Nanobody Mutations at the Surface of a Nucleotidyl Transferase Domain

The target is a bacterial polymerase nucleotidyl transferase domain-containing protein.

Target sequence: MIDLNKIKSILIQLKPELLLKYPIASIGLFGSVVRDDFNTNSDIDIIVDFNGNIGIEFVTLAEELEQKLNRKVDLVSRGGIKQKYFNVIEPEIIYV

Starting nanobody, numbered sequentially along the chain: EVQLVESGGGLVQAGGSLRLSCVASGILIGFIPVAWYRQPPGNERDWVATILASYTFYADSVKGRFTVSRDNAKNTLYLQMNSLEPEDTATYYCWDDVKEIWGQGTLVTVSS

The two are predicted to dock like this:
């Protein structure tokens, strides 16, 4: 069973190579994975802020994270969501 | 090209239920905020519900009666509408919050 600590460890190990491939400013976990309701069927919610242009690479990043985490990932771009939604998410984000 | 196609509207009695669908193409709805809006006859479009990752958000007027969900494998957004009232009569639209694109709409009429 993958839990929050294992997911954080995997992301911390992956982060240096991801930063070389993608214009990532920050990457964080949120949603059920950081709460008590995470289970074997839960997707991993990941929020990324970018400091450069991103196009089709967004989908490639999501697929790479799914492969490395061996689990479905809901990848969200910080720049792609309005402040009102971010205000709800922000307090629980755990950045790696 | 992004397209959003709503379906499932129709005539329903007060107290009844309907499930609306929005099939997306040209985008993957699992990665963006997607929403339902509705436009009552002669009025402006009103926000109904938004889904983002594992989060759902609802207008006060529909909380407890409507449920937004999605099926990422079918690239489809859903709105389950229960306990319908005549005030829910509207054309319902799917909205891509990033591309700012509307679907064509599906009409829901709730009769007394």
């Amino acid at each position: 069973m993958i839990d929050l600590n294992k997911i954080k460890s995997i992301l911390i190990q992956l982060k240096p190579e991801l930063l070389l491939k993608y214009p990532i400013a920050s990457i964080g976990l949120f949603g059920s994975v950081v709460r008590d309701d995470f289970n074997t069927n839960s997707d991993i919610d990941i929020i990324v802020d970018f400091n450069g242009n991103i196009g089709i690479e967004f989908v490639t990043l999501a697929e790479e994270l799914e492969q490395k985490l061996n689990r479905k990932v809901d990848l969200v771009s910080r720049g792609g969501i309005k402040q009102k939604y971010f205000n709800v998410i922000e307090p629980e984000i755990i950045y790696v | 090209e992004v397209q959003l196609v709503e379906s499932g509207g129709g005539l329903v009695q007060a107290g009844g239920s309907l499930r609306l669908s929005c099939v997306a193409s040209g985008i993957l709805i699992g990665f963006i905020p997607v929403a339902w809006y509705r436009q009552p006859p002669g009025n402006e479009r009103d926000w109904v519900a938004t889904i983002l990752a594992s989060y759902t958000f609802y207008a006060d007027s529909v909380k407890g009666r409507f449920t937004v969900s999605r099926d990422n494998a079918k690239n489809t957004l859903y709105l389950q509408m229960n306990s319908l009232e005549p005030e829910d009569t509207a054309t319902y639209y799917c909205w891509d919050d990033v591309k700012e694109i509307w679907g064509q709409g599906t009409l829901v009429t709730v009769s007394s």

All structures and effects on binding described here are computed predictions, not measurements.

The first variant combines A53M and F57M in the binder's CDR2 loop, where A53 rests against target F30 and F57 against target Y85 and V88. The pair is predicted to impair binding, and the starting design remains the parent. No reliable pose emerges to show which methionine is responsible.

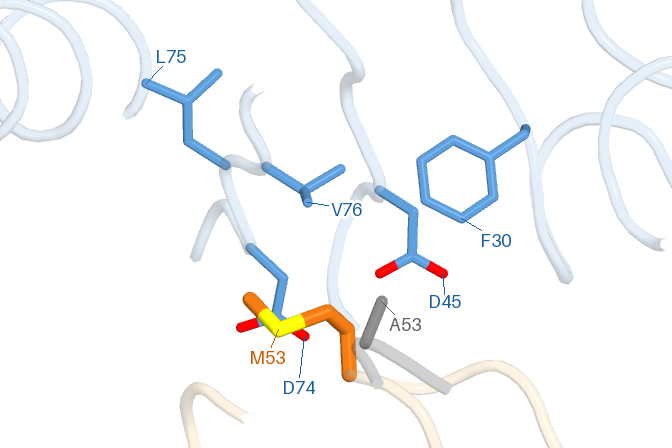
A53M near target F30, D45 and V76, with the old side chain gray, the new one orange and target residues blue. Only one of the repeated predictions is pictured each time, with dashes for its possible hydrogen bonds; the text follows the consensus of the predictions, so the two can differ.

L52T changes a CDR2 leucine that lies against target V76, I81 and Y85. It is predicted to be damaging and is dropped. The new contacts are uncertain, but a shorter, more polar threonine may cover this hydrophobic patch poorly.

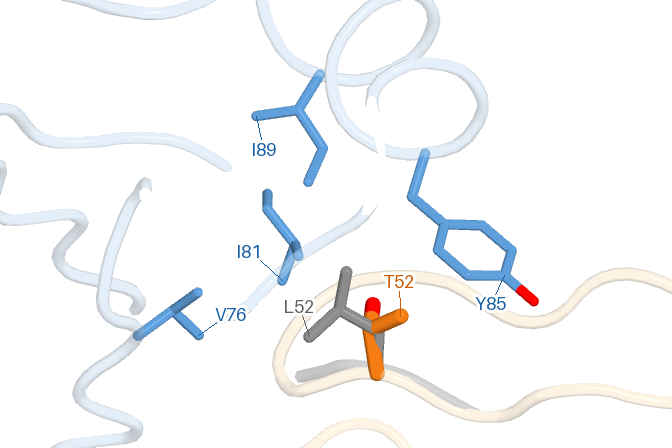
L52T overlaid on the parent's pose, beside target V76, I81 and Y85.

L52N and F57L alter the same leucine together with the ring that meets target Y85 and V88. Predicted binding weakens, and the parent stands. The complex cannot be placed with confidence, although both mutations plausibly remove useful nonpolar surface.

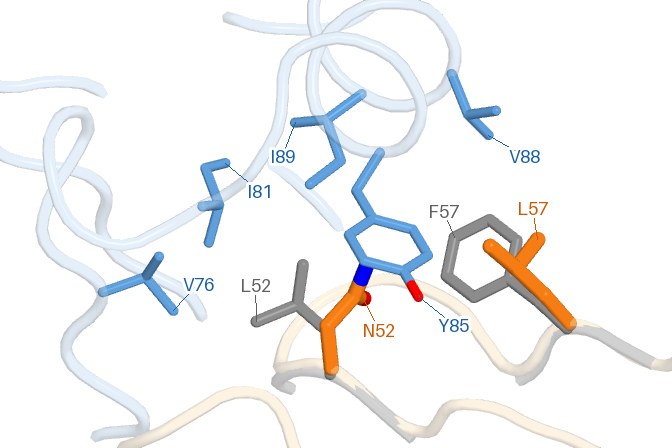
L52N and F57L overlaid on the parent's pose, near target I81, Y85 and V88.

The next variant pairs F57L with A53G, which removes the methyl group touching target F30. It is predicted to impair binding and is set aside. With no dependable pose, lost packing and a looser loop are only possible explanations.

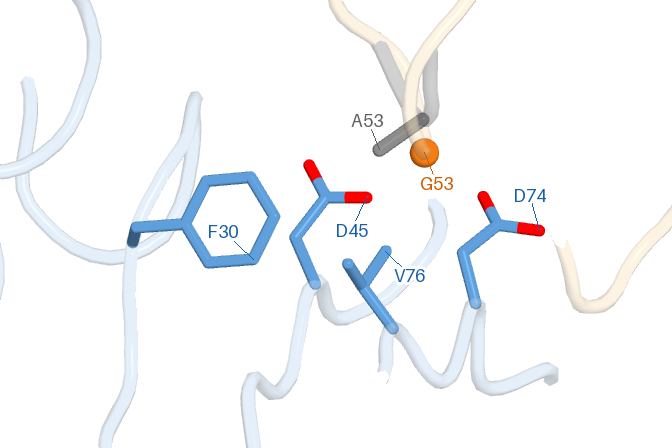
A53G beside target F30 and D45.

Y55W replaces a CDR2 tyrosine that contacts target F30, V88 and I89 and hydrogen-bonds to target R35 and E92. The mutation is predicted to be tolerated but is not adopted. Another aromatic ring may serve similarly, though the tryptophan's placement is unresolved.

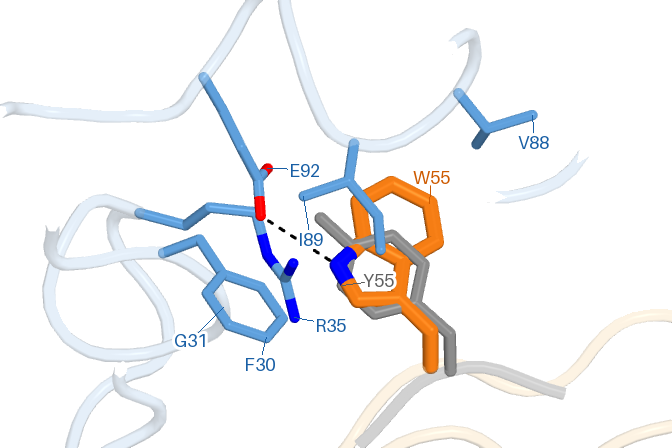
Y55W among target F30, R35, V88, I89 and E92.

Y55R puts a flexible, charged side chain in place of the same tyrosine. This is predicted to be damaging, so tyrosine stays. The pose is uncertain, but arginine may be a poor match for the hydrophobic surface and nearby target R35.

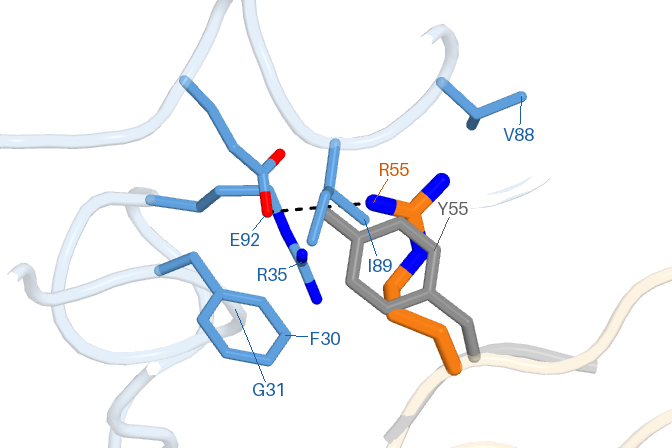
Y55R near target F30, R35 and E92.

A53R and S54R replace the alanine against target F30 and the serine hydrogen-bonded to target D45. Together they are predicted to impair binding and are discarded. No convincing pose results; two long side chains may crowd this site despite its nearby acidic groups.

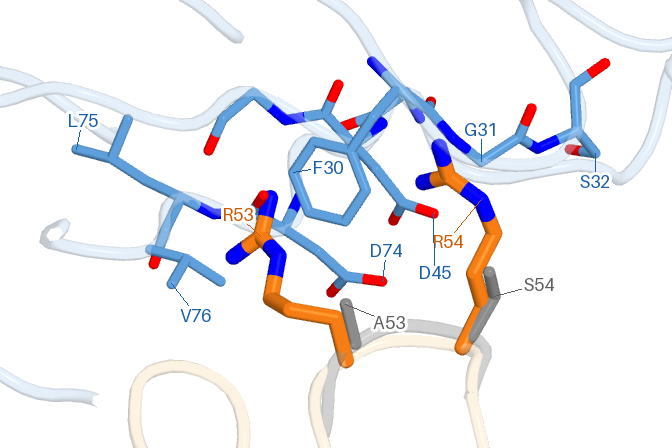
A53R and S54R overlaid on the parent's pose, near target F30, D45 and D74.

In CDR1, G30R adds a side chain where glycine only grazes target D74. It is predicted to improve binding greatly, and this variant becomes the parent. Binder R30 forms a salt bridge with target E66 and a hydrogen bond to the backbone of target V73, while binder L28 loses contact with target V59. The arginine probably helps by reaching polar partners that glycine cannot.

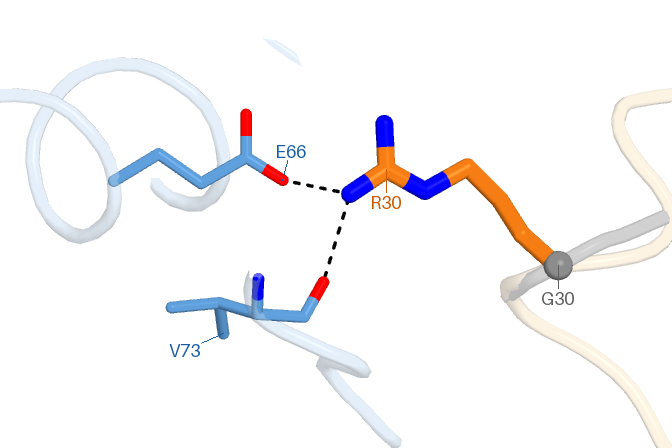
G30R with target E66 and V73.

On this parent, L52I and F57K change the residues covering target V76, I81, Y85 and V88. The combination is predicted to be severely damaging and is rejected. Its geometry is unresolved. Placing a charged lysine on nonpolar surface could be costly, but the isoleucine may also contribute.

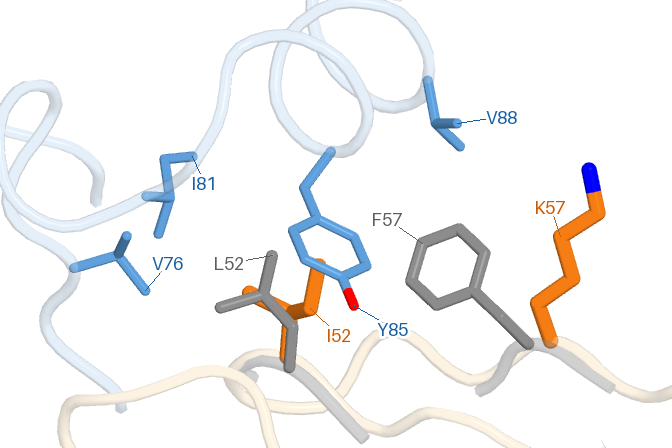
L52I and F57K beside target V76, I81, Y85 and V88.

Y55F removes the hydroxyl that bonds to target E92, while K99N changes a CDR3 residue with no consistent target contact. The predicted effect is neutral, and the parent is retained. Binder F55 still touches target F30, V88, I89 and E92, suggesting that the hydrogen bond is dispensable.

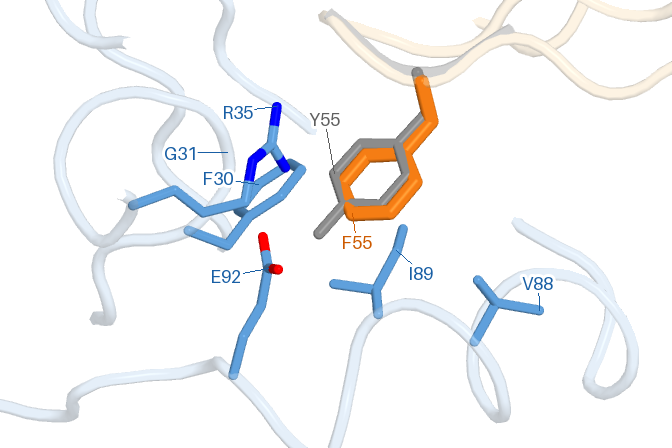
Y55F among target F30, V88, I89 and E92.

T50W and Y55R replace a CDR2 threonine that touches and hydrogen-bonds to target Y85, along with the tyrosine spanning target F30, G31, V88, I89 and E92. The variant is predicted to impair binding and is not kept. Binder W50 meets target Y85 and V88 without the hydrogen bond, and binder R55 pairs with target E92 but approaches the like charge of target R35. Target Y85 gains contact with binder D97 while losing binder L52 and F57. Repulsion and disturbed packing may outweigh the new interactions.

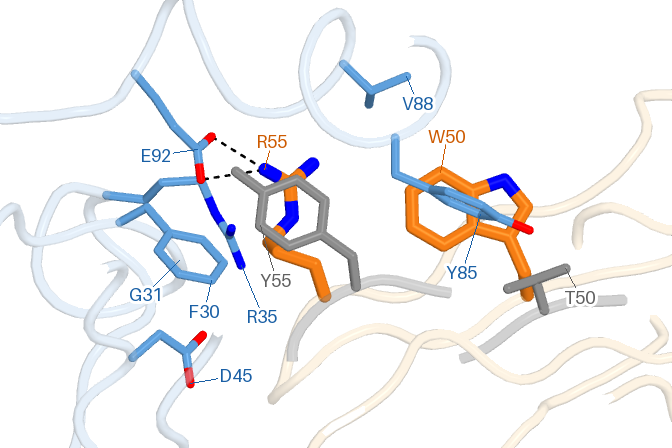
T50W and Y55R with target R35, Y85, V88 and E92.

P33Y and D97P replace a CDR1 proline lying on target I81 and Y85 and a CDR3 aspartate salt-bridged to target K82. They are predicted to be damaging, and neither is retained. Binder Y33 keeps the packing and hydrogen-bonds to the target backbone at G80 and K82, while binder F31 trades target L75 for V59. However, binder P97 scarcely reaches target K82, and binder E100 also loses its salt bridge to that lysine. Losing both charge pairs is a likely cost.

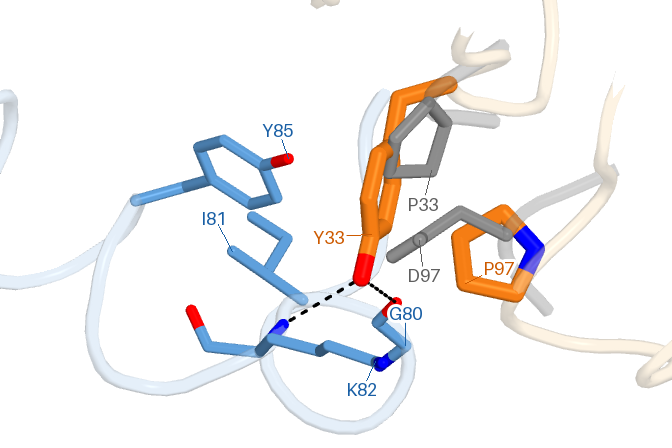
P33Y and D97P with target G80, I81, K82 and Y85.

R30N and L52G shorten the arginine engaging target E66 and V73 and delete the side chain against target V76, I81 and Y85. Predicted binding falls sharply, so the parent is unchanged. No trustworthy pose is available, but the variant presumably gives up both a polar anchor and hydrophobic packing.

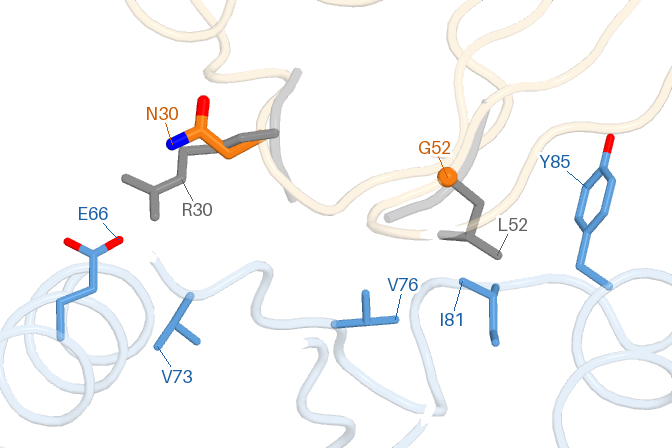
R30N and L52G overlaid on the parent's pose, near target E66, V73, V76, I81 and Y85.

P33T and Y55I change the proline on target I81 and Y85 and the tyrosine stretching from target F30 to E92. The pair is predicted to be advantageous and gives a new parent. Binder T33 touches only target Y85, binder I55 touches only target F30, and binder L52 loses target Y85. These reduced contacts do not explain the gain, and neither mutation can be credited alone.

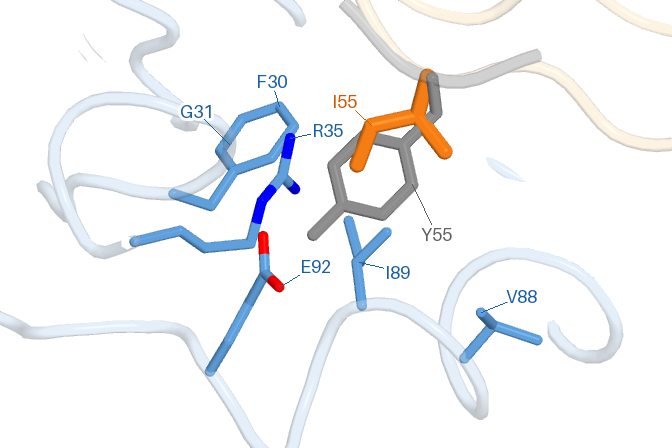
Y55I near target F30, V88, I89 and E92.

L52I shifts the branch point of the leucine, which now contacts target V76 and I81. It is predicted to be tolerated, though leucine is carried forward. Binder I52 touches target I81 and Y85, and binder T33 gains a hydrogen bond to the backbone of target G80. The exchange of contacts appears roughly even.

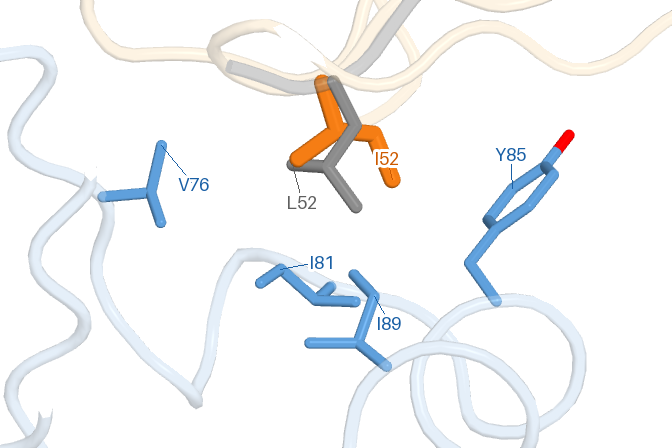
L52I beside target V76, I81 and Y85.

D97Y substitutes an aromatic ring for the aspartate paired with target K82. This is predicted to impair binding severely, and aspartate stays. Binder Y97 lies against target G80 and K82, but the salt bridges from binder positions 97 and 100 both disappear. Packing apparently cannot replace charge complementarity here.

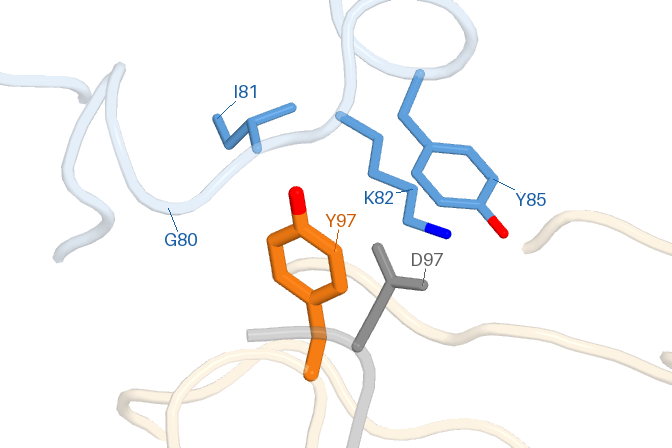
D97Y beside target G80 and K82.

F31H changes a CDR1 ring contacting target F58, V59, A62 and L75, while I55Y restores tyrosine where isoleucine touches only target F30. The variant is predicted to improve binding and becomes the parent. Binder H31 meets target F58, D74 and L75 and hydrogen-bonds to the L75 backbone. Binder Y55 recovers its broad packing and its bond to target E92. Meanwhile, binder R30 switches from target E66 to D43 and D74, and binder L52 leaves target V76. The richer polar network may explain the gain, but the two mutations' contributions cannot be separated.

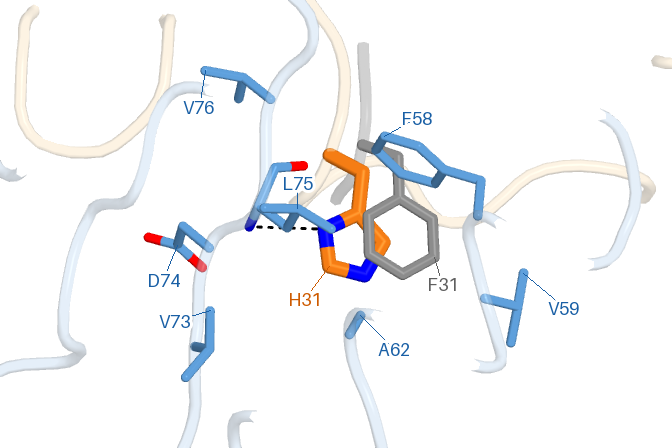
F31H among target F58, V59, A62, D74 and L75.

L52I is now made in this parent, whose leucine touches only target I81. Here it is predicted to be damaging and is dropped. Binder I52 reaches target I81, Y85 and I89, and binder T33 and Y55 gain hydrogen bonds to the target backbone. Yet target K82 loses its hydrogen bond to the backbone of binder D97 and its salt bridge to binder E100. Those losses may explain why a previously tolerated mutation is costly in this setting.

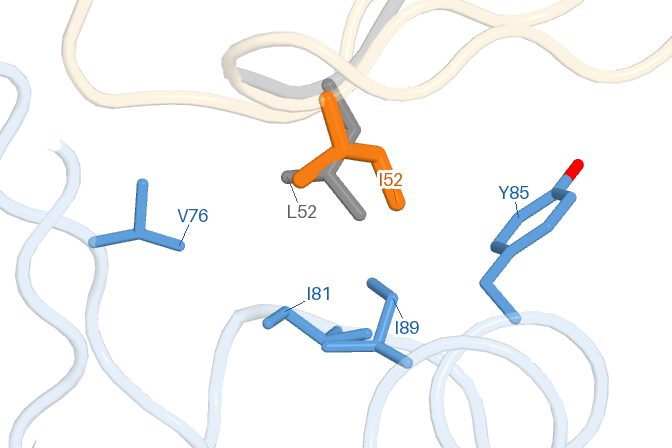
L52I with target V76, I81, Y85 and I89.

The best design overall carries G30R, F31H and P33T, with position 55 back to tyrosine. It is predicted to bind far better than the starting nanobody, and its interface is modelled with confidence.

Final sequence: EVQLVESGGGLVQAGGSLRLSCVASGILIRHITVAWYRQPPGNERDWVATILASYTFYADSVKGRFTVSRDNAKNTLYLQMNSLEPEDTATYYCWDDVKEIWGQGTLVTVSS

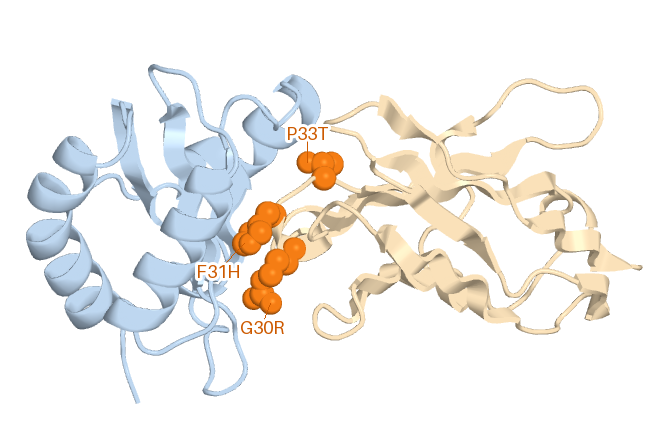
The final complex, with the target pale blue, the binder pale orange and side chains that differ from the start as orange spheres.

The predictions favor a binder that combines two charged anchors with hydrophobic packing. Arginine at binder position 30, the only mutation to give a gain on its own, reaches the target's acidic side chains and V73 backbone. Acidic residues at binder positions 97 and 100 pair with target K82. Binder R70 adds a framework salt bridge to target D74, although it is never varied. Histidine at binder position 31 and threonine at 33 suit the interface, each with support only from a double mutation.

In CDR2, the predictions favor keeping T50 and F57 against target Y85, leucine at 52 against target I81, and the small A53 and S54 beside target D45. Binder position 55 accepts aromatic or aliphatic side chains near target F30, with tyrosine in the best design. The changes to avoid are loss of the charge pairs with target K82, arginine at binder position 55, and small or polar residues at 52. On the weaker evidence of double mutations, bulky residues at binder positions 50, 53 and 54 and replacements of F57 are also disfavored.